# Minibinder design against an Amycolatopsis ATPase domain

The target was a histidine kinase/HSP90-like ATPase domain-containing protein from Amycolatopsis.

Target sequence: MPLLGAPHLAGLRRHLRELLGGEDEEAVARALVVVDTLASLACRHAHPPFTVRLRYAEGVSLRAEIRELRCGTLPGHAALRLPLHILDCLARTWCVDLQDHHGVLVAEVDLAG

Starting minibinder: PDEFDPNEPPDPRAPLDIDLFVTFDRRGRISRIAITIRPVRSGRRLAAVFPPGSDRTVASVLARFRRALA

All structures and binding outcomes here were predicted by computation, not measured in an assay.

## The binder's strands and the target's sheet and helix

The first variant combined Asp17→Glu + Ile33→Asn, and predicted affinity rose. On the binder's first strand, Asp17 had only grazed the target, whereas the longer Glu17 formed a salt bridge with target Arg55. On the second strand, Asn33 lay against target His15 as isoleucine had, but its polar amide also allowed a hydrogen bond. Either mutation could have been responsible, and both entered the running best.

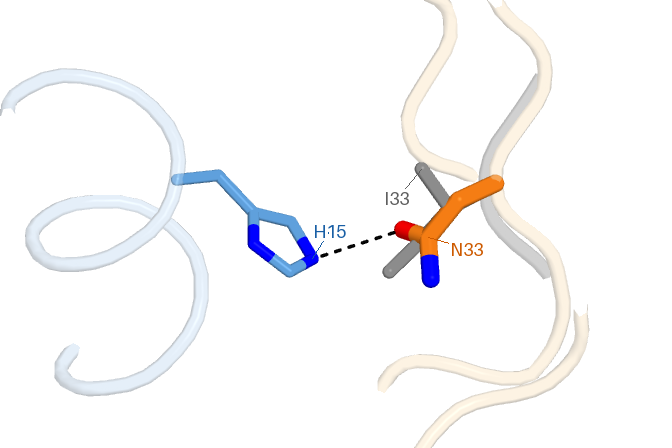
Ile33→Asn beside target His15, with the old side chain in gray, the new one in orange and the target in blue. In every panel, a dashed line is a polar contact in that particular model; the text goes by what most predictions agree on, which may be fewer bonds.

With Leu20→Ile + Phe24→Asp + Thr57→His, predicted affinity fell sharply. No reliable bound arrangement emerged, so the new contacts were unknown. Binder Leu20 had rested on target Leu19 and Leu54, and Phe24 on target Leu12, Phe50 and Val52, while loop residue Thr57 had been marginal. Putting a charge into a hydrophobic patch was a plausible cause, though not an isolated one.

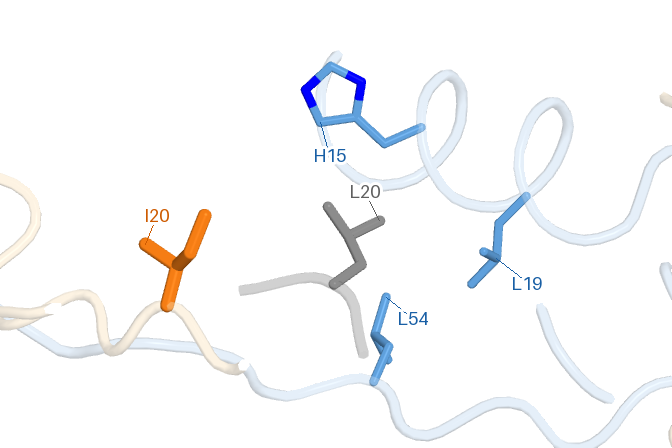
Leu20→Ile near target His15, Leu19 and Leu54, with the variant laid onto the earlier design's pose.

Phe24→Lys + Asn33→Tyr scored far below the running best, again without a trustworthy model of the complex. It removed both the binder's aromatic anchor and its amide beside target His15. Opposite charges at position 24 had now accompanied large losses, suggesting a need for a nonpolar residue, although neither was tried alone.

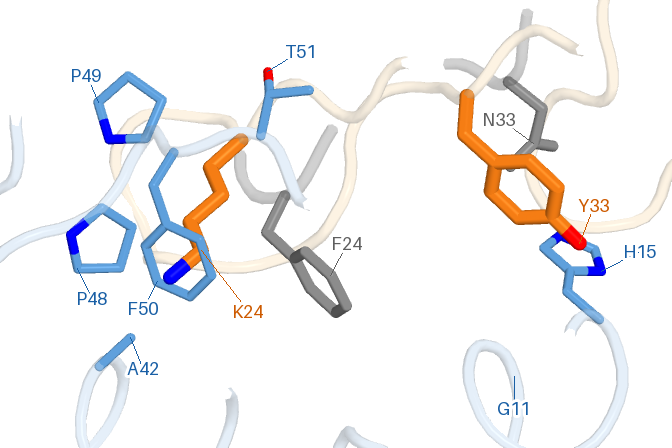
Phe24→Lys + Asn33→Tyr laid onto the earlier pose, with target Gly11, His15, Phe50 and nearby residues.

Asp19→Leu increased predicted affinity and was carried forward. This first-strand position gave up salt bridges to target Arg53 and Arg55 but stayed against Arg55, whose long hydrocarbon stem can suit leucine. Meanwhile, binder loop residue Glu8 gained salt bridges to target Arg55 and Arg63, which may have compensated. A salt bridge in a model is not necessarily the best use of a position.

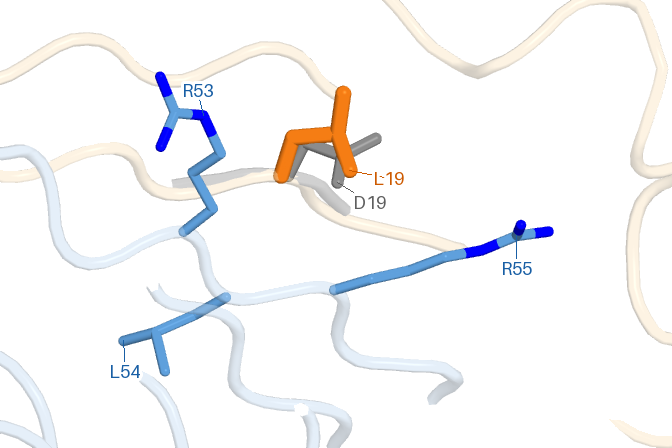
Asp19→Leu with target Arg53, Leu54 and Arg55.

Asn33→Ile restored the starting residue on the second strand, and predicted affinity was much lower. Isoleucine still touched target His15 but could not hydrogen-bond to it, and binder Glu8 lost its contacts with the target arginines. This single mutation showed that Asn33 mattered, probably through its hydrogen bond and perhaps through the seating of the binder as a whole.

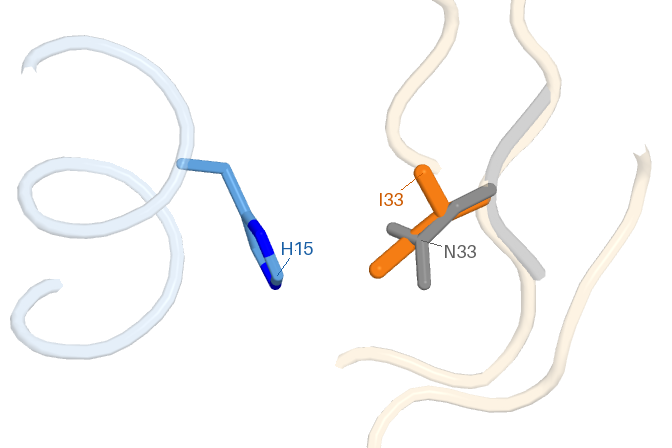
Asn33→Ile next to target His15.

## The loops flanking the first strand

Predicted affinity decreased with Arg26→Glu. Both side chains leaned on target Pro48, so the local contact offered no explanation. Farther away, binder Glu8 lost its salt bridge to target Arg63, and binder Leu20 parted from target Leu19.

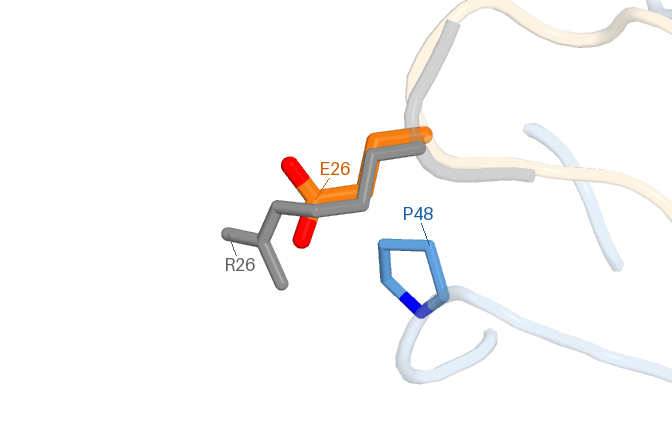
Arg26→Glu beside target Pro48.

Pro15→Arg + Arg26→Glu + Pro39→Ala scored above the running best and replaced it. Loop position 15 lost its contact with target Glu58, Glu26 only skimmed target Pro48 and Pro49, and second-strand position 39 had no lasting target contact before or after. The contacts did not explain the gain. Since Arg26→Glu alone had been unfavorable, replacing one or both prolines may have helped, perhaps by easing backbone constraints.

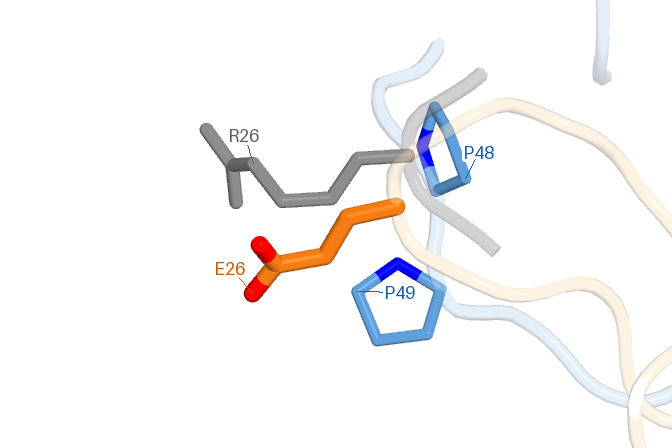
Arg26→Glu with target Pro48 and Pro49.

## Along the target helix

When Leu20→Trp was tried, predicted affinity fell. The large indole reached target Leu12, His15 and Leu16 and kept Leu54, but left target Leu19. Binder Val22, Phe24 and Ile30 lost their respective contacts with target His15, Leu12 and Gly11. Tryptophan seemed to gain its place by crowding its neighbors off the helix.

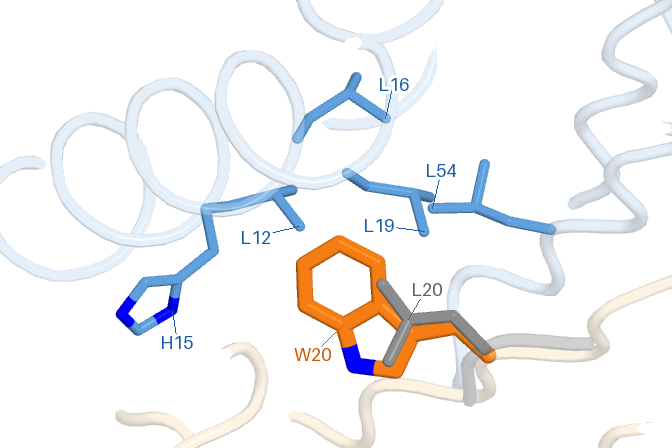
Leu20→Trp among target Leu12, His15, Leu16, Leu19 and Leu54.

Ala59→Met, in the binder's helix, left predicted affinity about the same and was not kept. Both residues touched target Glu18 and hydrogen-bonded to it through the backbone, which needs no particular side chain. An added contact between binder Phe24 and target Leu9 brought no evident benefit.

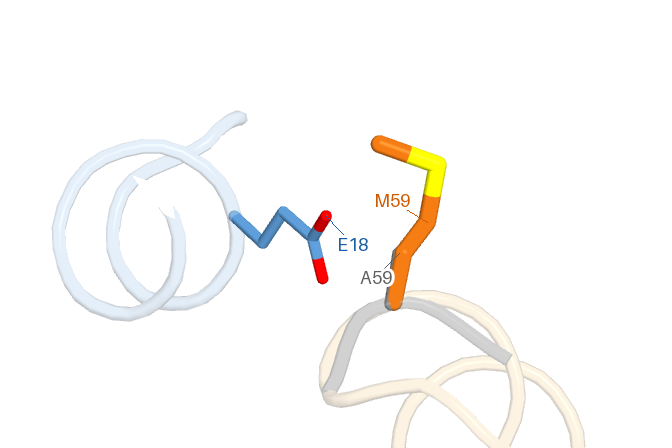
Ala59→Met beside target Glu18.

## Around target Thr51 and the proline loop

Thr23→Ser scored level with the running best, and threonine stayed. Serine preserved the hydrogen bond from the first strand to target Thr51, suggesting that threonine's extra methyl group contributed little.

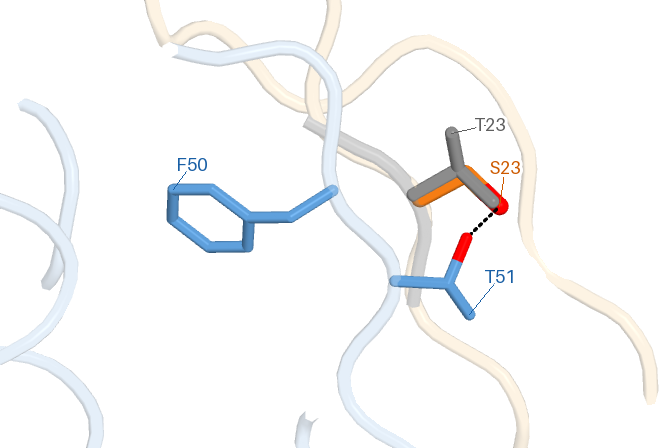
Thr23→Ser with target Phe50 and Thr51.

After Glu26→Lys, predicted affinity was essentially unchanged, and glutamate was retained. Either loop residue merely brushed target Pro48 and Pro49. These prolines carry no charge, which may explain why the reversal mattered so little in this background.

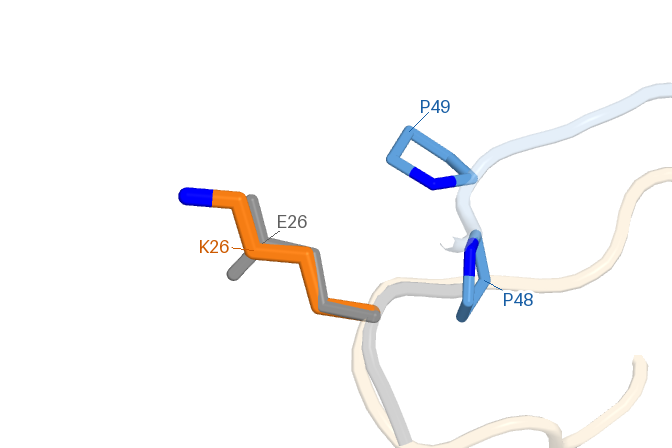
Glu26→Lys near target Pro48 and Pro49.

## The binder's N-terminal region and the charged target surface

For Phe4→Tyr + Leu16→Asp, predicted affinity was lower. Where Phe4 had hardly reached the target, Tyr4 lay against target Arg53, Arg55 and Glu65 and hydrogen-bonded to Arg55. On the first strand, Asp16 kept the backbone hydrogen bond to target Glu58 but replaced leucine's packing with a negative charge beside that glutamate. Repulsion may have outweighed the tyrosine's contacts, though binder Leu20 also lost touch with target Leu19.

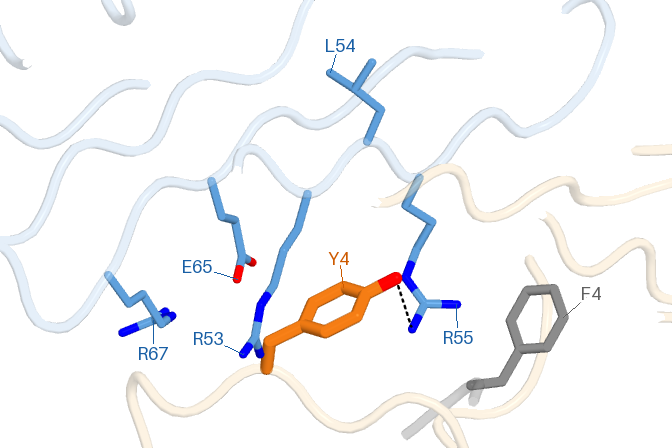
Phe4→Tyr with target Arg53, Leu54, Arg55, Glu65 and Arg67, the old binder laid onto the new pose.

Phe4→Leu + Asp11→Leu scored below the running best. Both loop residues had been at the fringe of the interface, and neither leucine made a lasting target contact. Binder Glu8 lost its salt bridges, and Pro9 lost its backbone hydrogen bond to target Arg55. One or both original residues may have helped position the loop.

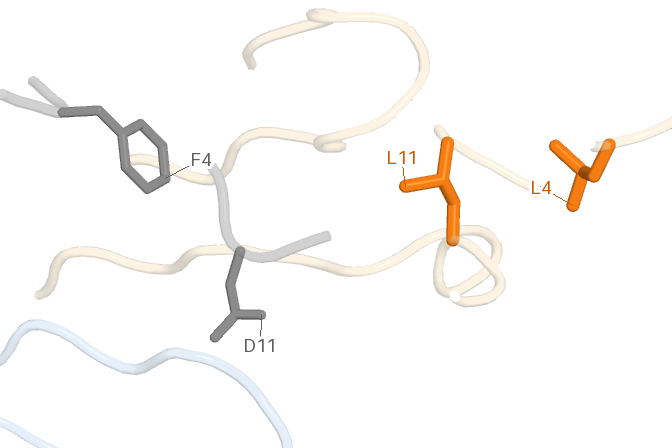
Phe4→Leu + Asp11→Leu, with the old binder laid onto the new pose and no target residue close enough to draw.

## The paired strands and the binder's helix

Predicted affinity decreased steeply with Leu20→Val + Asp25→Tyr + Leu62→Phe. Val20 kept leucine's partners, Tyr25 settled against target Pro49, and Phe62 touched target Tyr56 as well as Leu19. However, binder Gly28 and Val58 lost backbone hydrogen bonds to target His8 and Glu18, and Asn33 lost its packing against target His15. The altered side-chain sizes may have disturbed the fit along the target helix, but no single mutation could be blamed.

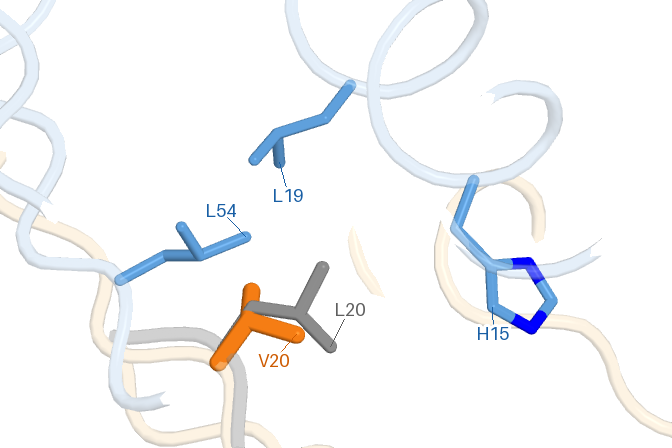
Leu20→Val with target His15, Leu19 and Leu54.

Phe21→Leu made no appreciable difference to predicted affinity and was not adopted. Leucine covered target Thr51 and Arg53 as phenylalanine had, and binder Pro1, Phe4 and Leu19 picked up contacts with target arginines. An aromatic ring appeared unnecessary at this strand position.

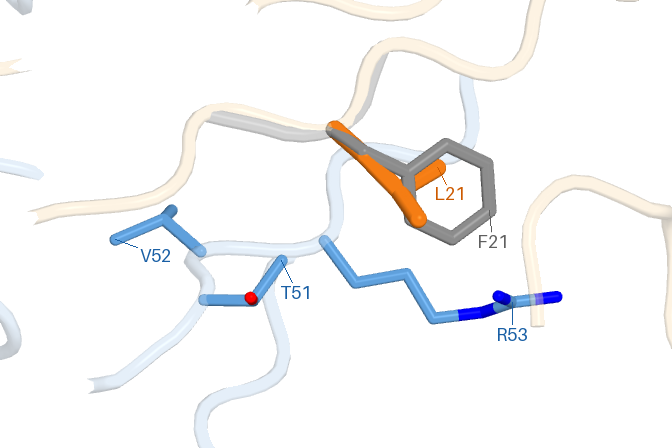
Phe21→Leu with target Thr51, Val52 and Arg53.

Thr23→Glu + Leu62→Asn + Arg66→Asn scored far below the running best. Glu23 lost the hydrogen bond to target Thr51. In the binder's helix, polar Asn62 scarcely met target Leu19, and neutral Asn66 gave up the salt bridge to target Glu58. Each mutation removed a chemically well-matched contact, so their shares of the loss could not be separated.

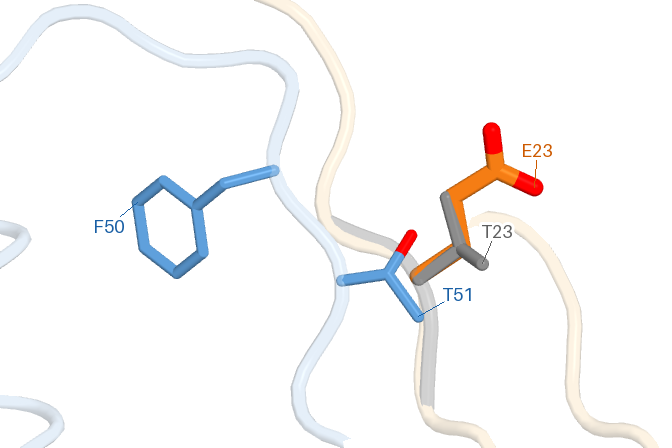
Thr23→Glu beside target Phe50 and Thr51.

## The whole interface

The best design overall carried Pro15→Arg + Asp17→Glu + Asp19→Leu + Arg26→Glu + Ile33→Asn + Pro39→Ala. Its predicted affinity was far higher than that of the starting design, and its interface was modelled with confidence.

Final sequence: PDEFDPNEPPDPRARLEILLFVTFDERGRISRNAITIRAVRSGRRLAAVFPPGSDRTVASVLARFRRALA

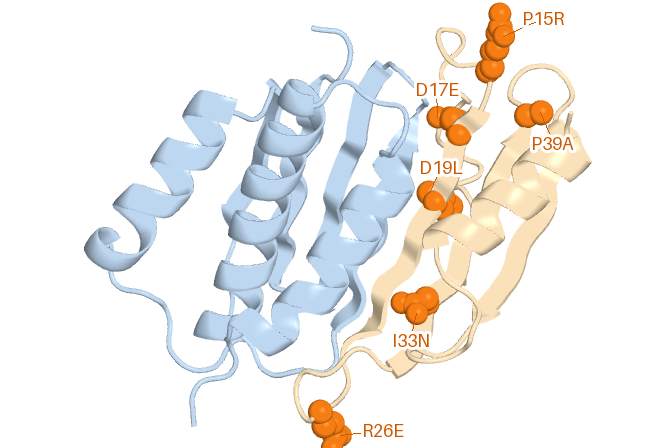
The final complex, with the target in pale blue, the binder in pale orange and side chains that differ from the start as orange spheres.

The predictions favored a binder strand whose residues 16, 18, 20, 22 and 24 paired backbone to backbone with target Glu58, Tyr56, Leu54, Val52 and Phe50. Its side chains at those positions were hydrophobic, with leucine the best residue tried at 20 and phenylalanine at 24. Between them, leucine was preferred to aspartate at 19, either phenylalanine or leucine served at 21, and a small hydroxyl residue suited 23.

Against the target helix, the clearest preference was for binder Asn33 beside target His15, accompanied by nonpolar Val58 and Leu62 against target Leu19. Complementary charges completed the favored interface: binder Glu8 and Glu17 faced target arginines, and binder Arg66 faced target Glu58.

The predictions argued against tryptophan at binder position 20 and isoleucine at 33. Less directly, from combined mutations, they also argued against a charge at 24, an acid at 16, short polar residues at 62 and 66, and changes that unseat the loop carrying Glu8.